Designing a minibinder against a DUF2190 family protein

The target is a DUF2190 family protein from Veillonella caviae, possibly a single domain of it.

Target sequence: MQARFVNNGESVTMKADKNIAYGDLVKIGDELVGVAMMNILKGETGTVAIKGAFEVLKAKVALKAGQSVYFKAADGNVTATADDGPKLGITLQEAKADALTVVVKLVG

Starting minibinder, 67 residues: MSEEEERRIDEERLRSPAVQELLRAIVELLKAGDYGEAERLVRFAQGAPSRSRRVLEAIRRLREEER

Folding the sequences together gives this model.
């Protein structure tokens, strides 16, 4: 036996090491990023979504539909540059450079 | 979480540069008459129910500063 079904992999419960606001992009380890589904006080647990499509803040760069985007924690947004942080997911729509948001399908 | 702690988290996020840029963009859309896009961005900015009133108040303040 190498694997057992647990759930559909849609969210995780995690303990916050700092205050987290609803809608924040949250790193889970080094490579996974999710969306906080509630405000979470430091030291408490809360739900972070790791599946689904979310409208997220983006850097001022044009993005194509179907493009990989990366979470830049320092700015609280996503960019087209892999060196900026872990991959958040794939865009579902194009976004012009001056657009403030983009819709991303999480790759978790 | 107490109401005071929740308020502090919400207010801190609203003061962030990224959110302030978003709120100013909403004000410009309202001035241009693009109410559909303005409404969409208002919904995005509101997020959790606890922030709805604070977002609207912030937008009103920004509009008043431009009178």
């Amino acid at each position: 036996m190498q694997a057992r079904f647990v759930n559909n992999g849609e969210s995780v419960t995690m303990k916050a090491d700092k205050n987290i606001a609803y809608g924040d992009l949250v790193k889970i380890g080094d490579e996974l990023v999710g969306v906080a589904m509630m405000n979470i006080l430091k030291g408490e647990t809360g739900t972070v979504a790791i599946k689904g499509a979310f409208e997220v803040l983006k850097a001022k760069v044009a993005l194509k539909a179907g493009q990989s985007v990366y979470f830049k924690a320092a700015d609280g947004n996503v960019t087209a540059t892999a060196d900026d942080g872990p991959k958040l997911g794939i865009t579902l729509q194009e976004a012009k450079a001056d657009a403030l948001t983009v819709v991303v399908k999480l790759v978790g | 979480m107490s109401e005071e702690e929740e308020r502090r988290i919400d207010e801190e996020r609203l003061r962030s540069p990224a959110v302030q840029e978003l709120l100013r963009a909403i004000v410009e859309l309202l001035k241009a008459g693009d109410y559909g896009e303005a409404e969409r961005l208002v919904r995005f900015a509101q997020g959790a129910p606890s922030r709805s009133r604070r977002v609207l108040e912030a937008i009103r303040r920004l509009r008043e500063e431009e009178r």

The site spans target loops bearing N19 to Y22 and N39 to L41, along with the strand residues D24, E55 to L57, and T101. Target D75 and L100 lie in other loops at the site.

Every structure and outcome here is a computed prediction, untested by experiment. Each step mutates the incumbent, the best binder so far, and its mutations carry forward only if the variant takes over that role.

1. Does L22N+R40H make the binder–target association less stable? Prediction: yes, association becomes less stable. In the incumbent, L22 on helix 2 grazes target L100, and R40 on helix 3 forms a salt bridge with target E55. The variant cannot be placed reliably. A shorter, mostly neutral histidine would probably forfeit the bridge, though either mutation could be responsible.

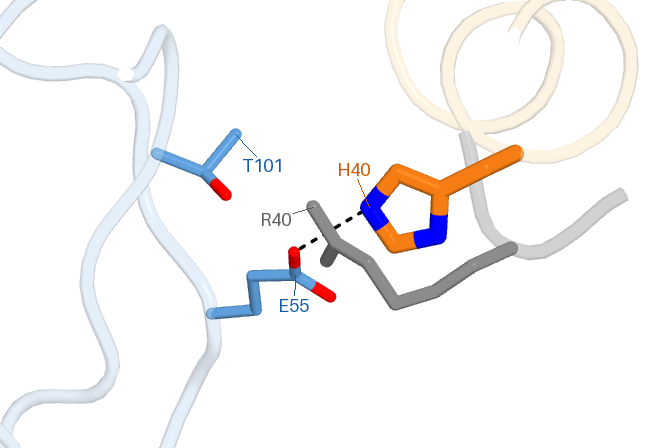
R40H beside target E55 and T101, with the old side chain gray, the new one orange and target residues blue. These views use one predicted model apiece and draw its polar contacts as dashes; the text follows the consensus of the predictions, so the two can differ.

2. Would I9A+Q46R disrupt binding to the target? Prediction: yes, binding is disrupted. I9 on helix 1 nestles among target N19, A21, N39 and L41, while Q46 on helix 3 has no lasting contact. No dependable binding arrangement emerges. Alanine may leave that patch underfilled, but its effect is not isolated.

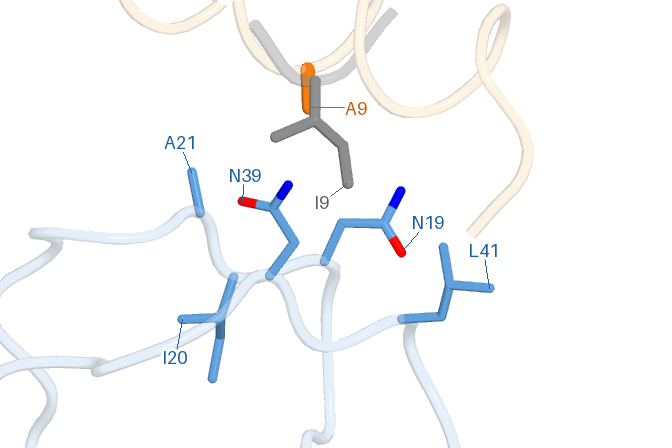
I9A among target N19, A21, N39 and L41.

3. Does the R40Y variant lose affinity for the target? Prediction: yes, affinity is lost. This mutation alone leaves the binder's placement uncertain. Tyrosine offers bulk and a hydroxyl but no positive charge, which suggests that the salt bridge to target E55 matters.

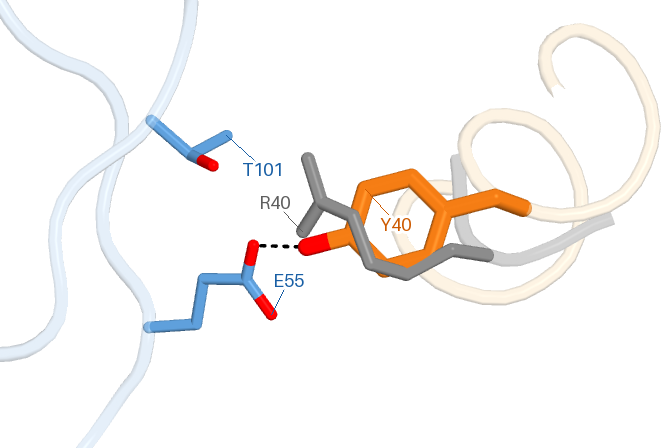
R40Y beside target E55 and T101.

4. Does E5I+R13K make the association less stable? Prediction: no, stability is about the same, and the incumbent stays. On helix 1, isoleucine rests against target L41 as glutamate did. Lysine keeps the contact with target A21 and the salt bridge to D24, but lacks arginine's hydrogen bond to the Y22 backbone. Binder M1 also leaves target L41.

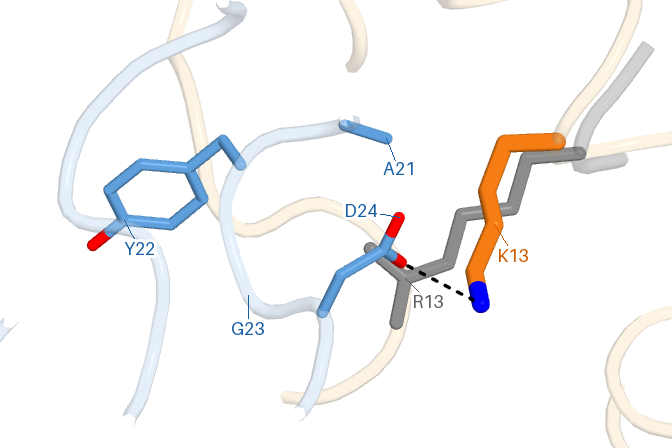
R13K near target A21, Y22 and D24.

5. Would R40F disrupt binding? Prediction: yes, binding suffers. Phenylalanine can offer target E55 neither a charge nor a conventional hydrogen bond, and the variant finds no convincing fit. Once more, an aromatic ring seems a poor substitute for the ion pair.

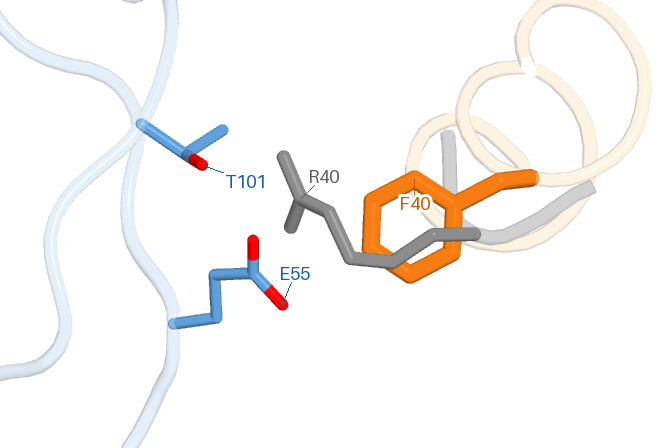
R40F beside target E55 and T101.

6. Does the S16R+A48R variant lose affinity? Prediction: no, it gains affinity and becomes the incumbent. Both positions lie in binder loops. Where serine had no stable partner, R16 pairs with target D24, taking that salt bridge over from binder R13. R48 lies against target Y22, as alanine did, and binder E6 gains a hydrogen bond to target N39. Either arginine, or both, may supply the benefit.

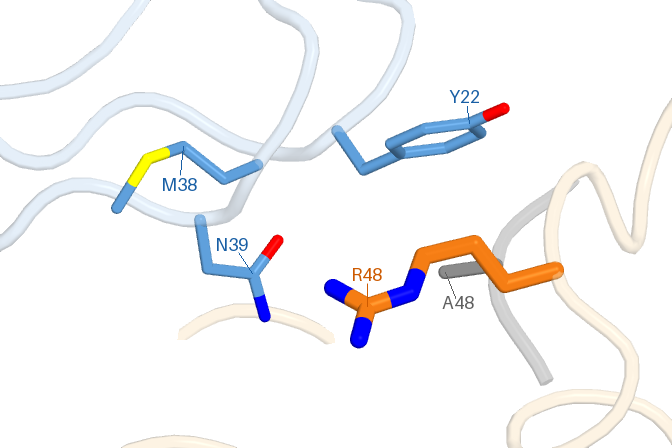
A48R near target Y22, M38 and N39.

7. Does A18Y+F44Y+G47V make the association less stable? Prediction: yes, it becomes less stable. In the incumbent, A18 on helix 2 brushes target L57 and D75, F44 on helix 3 covers target E55, V56, L57 and T101, and loop residue G47 skims target Y22. All three grow, and the binding geometry becomes uncertain. Crowding is plausible, but we cannot say where.

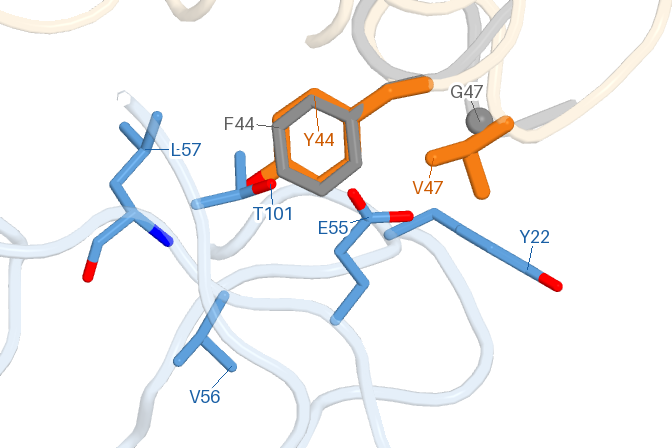
F44Y+G47V with target Y22, E55, V56, L57 and T101.

8. Would R13Y disrupt binding? Prediction: no, it enhances binding, and Y13 carries forward. This helix 1 position touches target A21 before and after, while binder R51 loses a hydrogen bond to target N39. With binder R16 now serving target D24, a ring may suit the small nonpolar A21 better than another positive charge does.

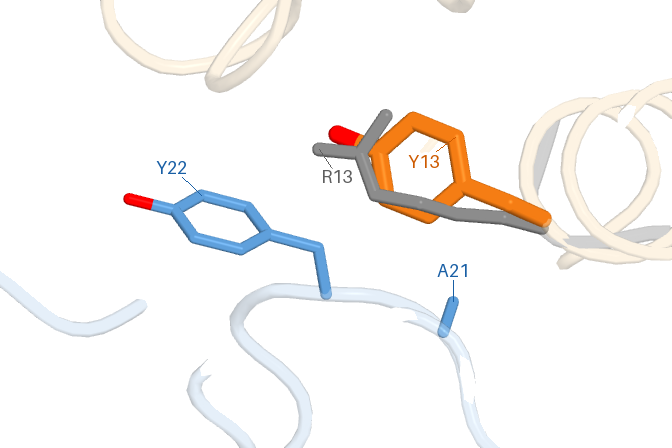
R13Y beside target A21 and Y22.

9. Does the Q46G+S52E+E65R variant lose affinity? Prediction: no, it gains a great deal and becomes the incumbent. Position 46 on helix 3 and positions 52 and 65 on helix 4 make no persistent target contact in either design, so contacts do not explain the gain. An effect on the binder's own fold is one possibility.

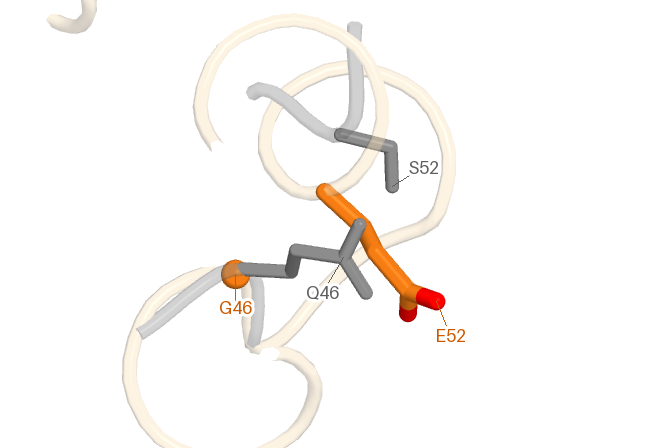
Q46G+S52E, with no target residue near enough to draw.

10. Does E12R+R16H make the association less stable? Prediction: yes, stability falls. On helix 1, the hydrogen bond from E12 to target N19 dwindles to a glancing touch with arginine. H16 gives up the salt bridge to target D24 and merely brushes D75, and binder I9 leaves target L41. The lost polar pairings may contribute, in unknown shares.

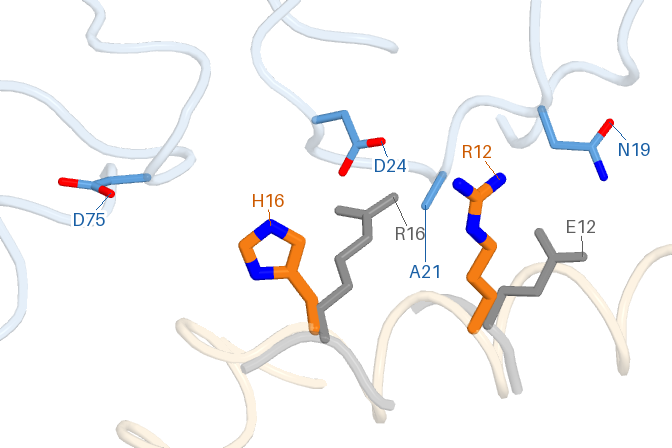
E12R+R16H with target N19, A21, D24 and D75.

11. Would E5D+Y13D+R40L disrupt binding? Prediction: yes, severely. The mutations replace the binder's partners for target L41, A21 and E55, respectively, and no trustworthy complex results. Leucine cannot form a salt bridge, and D13 may be repelled by target D24, so several penalties could be adding up.

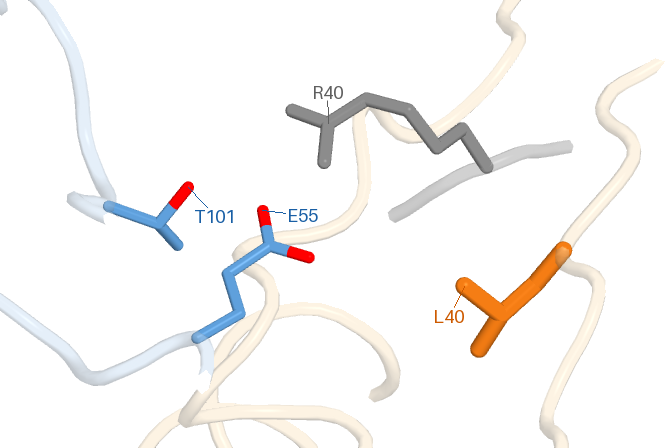
R40L near target E55 and T101, with the variant laid onto the earlier design's pose.

12. Does the R48T variant lose affinity? Prediction: yes, a great deal is lost. Threonine still meets target Y22, but binder E6 and D10 lose their hydrogen bonds to target N39, and binder I9 leaves target L41. A new salt bridge from binder E21 to target K60 does not compensate. Apparently one loop mutation can shift how helix 1 sits.

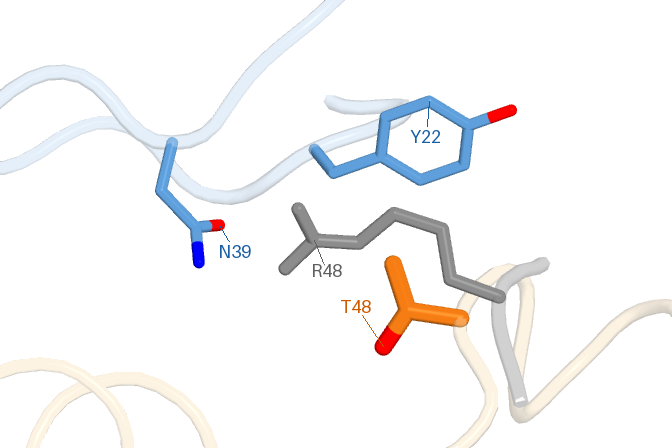
R48T beside target Y22 and N39.

13. Does Y13R+R16K+R48S make the association less stable? Prediction: yes, association weakens. R13 and K16 preserve the contacts with target A21 and D24, but S48 lets go of target Y22. Binder E6 and D10 again lose their hydrogen bonds to target N39, and binder M1 leaves target I40. In exchange, binder A18 gains a backbone hydrogen bond with target D75, and binder L22 settles against target L57 and L100. The echo of step 12 points toward position 48, without isolating it.

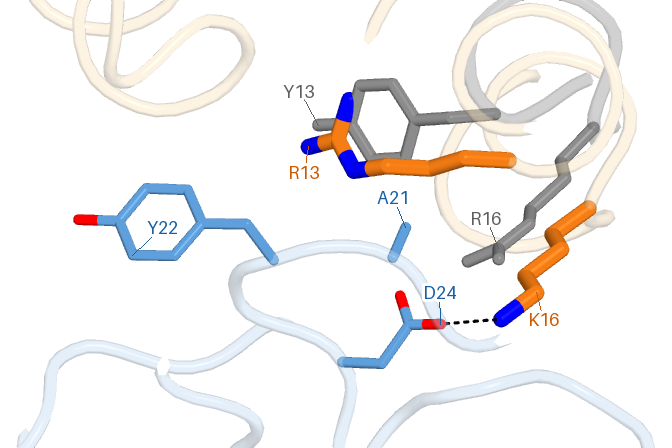
Y13R+R16K with target A21, Y22 and D24.

14. Would L22F disrupt binding? Prediction: no, binding looks undisturbed, and the incumbent stays. From helix 2, phenylalanine presses against target L57 and L100, which leucine only grazes. Fuller hydrophobic contact does not automatically make a better design.

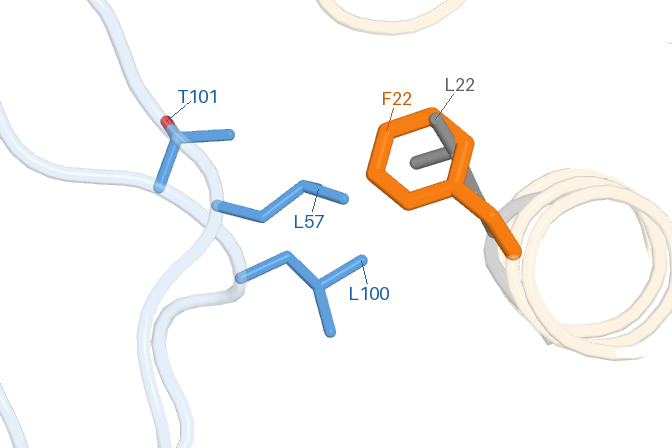
L22F near target L57, L100 and T101.

15. Does the I9A+R40K variant lose affinity? Prediction: yes, affinity drops. A9 retains target N39 but loses N19, A21 and L41. K40, though positive, does not hold target E55, so arginine's reach or shape may matter too. Binder M1 and E5 lose target I40 and L41, respectively, while the backbone of binder G47 gains a hydrogen bond to target Y22. Both mutations plausibly contribute.

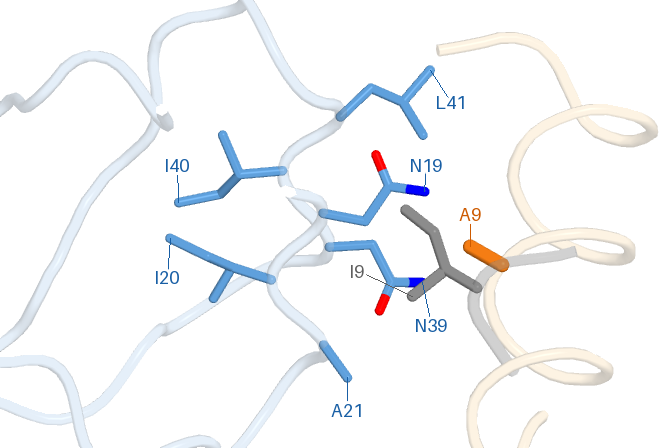
I9A among target N19, A21, N39, I40 and L41.

16. Does I9V+R16S+L22V make the association less stable? Prediction: no, stability is about the same, and the incumbent stays. V9 keeps target N19, A21 and N39 but not L41, and V22 still skims target L57 and L100. S16 drops the salt bridge to target D24, and binder R48 comes off target Y22. Neither contact appears indispensable in this combination.

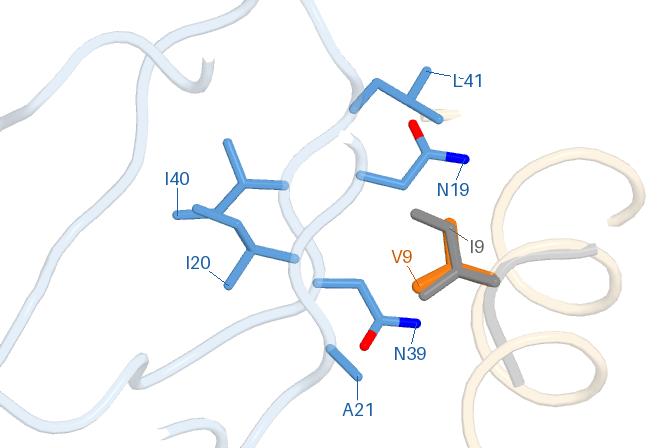
I9V among target N19, A21, N39 and L41.

17. Would M1I+R51I disrupt binding? Prediction: yes, binding is badly disrupted. The N-terminal M1 lies along target N39, I40 and L41, whereas isoleucine reaches only L41. On helix 4, I51 loses arginine's packing against target Y22 and its hydrogen bond to that residue's backbone. Binder E21 pairs with target K60, again without rescue. Either mutation could dominate the loss.

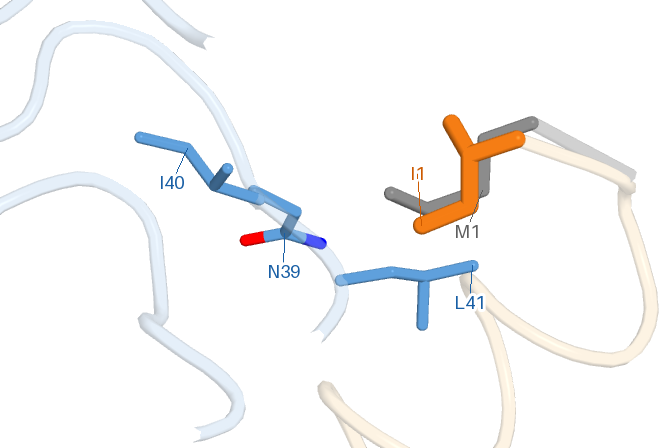
M1I beside target N39, I40 and L41.

18. Does the E5A+I9M+R40V variant lose affinity? Prediction: yes, it loses a great deal. The helix 1 mutations alter side chains facing target N19, A21, N39 and L41, while valine removes the charge paired with target E55. The variant has no reliable placement, so we cannot divide the blame, though the result fits the other R40 replacements.

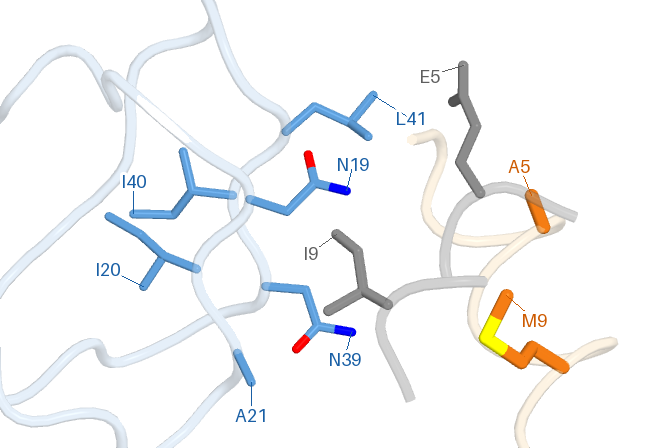
E5A+I9M near target N19, A21, N39 and L41, with the variant laid onto the earlier design's pose.

The best design overall is the incumbent from step 9, carrying R13Y+S16R+Q46G+A48R+S52E+E65R. It is predicted to bind far better than the start, with a confidently modelled interface.

Final sequence: MSEEEERRIDEEYLRRPAVQELLRAIVELLKAGDYGEAERLVRFAGGRPSRERRVLEAIRRLRERER

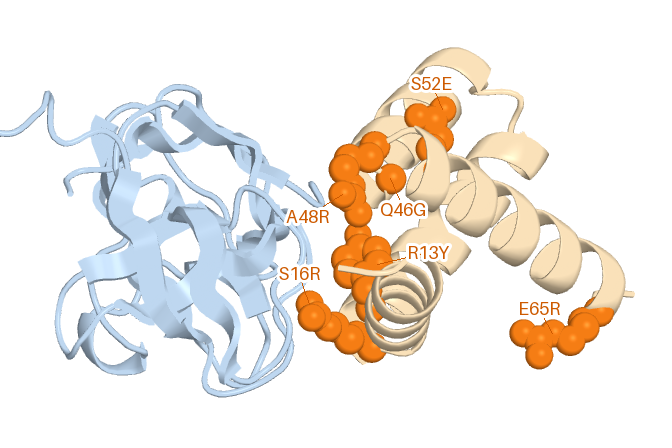
The final complex, with the target pale blue, the binder pale orange and side chains that differ from the start as orange spheres.

What, then, does this target want? On its strands, the predictions favor binder R40 against target E55, with binder F44 covering the adjacent surface. Every variant replacing R40 fares worse, although only tyrosine and phenylalanine are tried alone. Around target Y22, they favor arginine at binder positions 48 and 51, with the more direct evidence at 48.

Along helix 1, they favor a branched hydrophobic residue at 9, among target N19, A21, N39 and L41, and tyrosine at 13, against target A21. Binder M1 and E5 add packing, while binder E6, D10 and E12 supply hydrogen bonds to the target's asparagines. Binder R16 complements target D24, though serine is tolerated in one combination. Binder G46, E52 and R65 are favored as a set, despite lacking steady target contacts.

The predictions argue against aromatic residues at binder position 40 and threonine at 48. Less certainly, because the mutations come in groups, they discourage alanine at 9, aspartate at 13, and enlarging 18, 44 and 47 together. Extra bulk at 22 brings no predicted gain.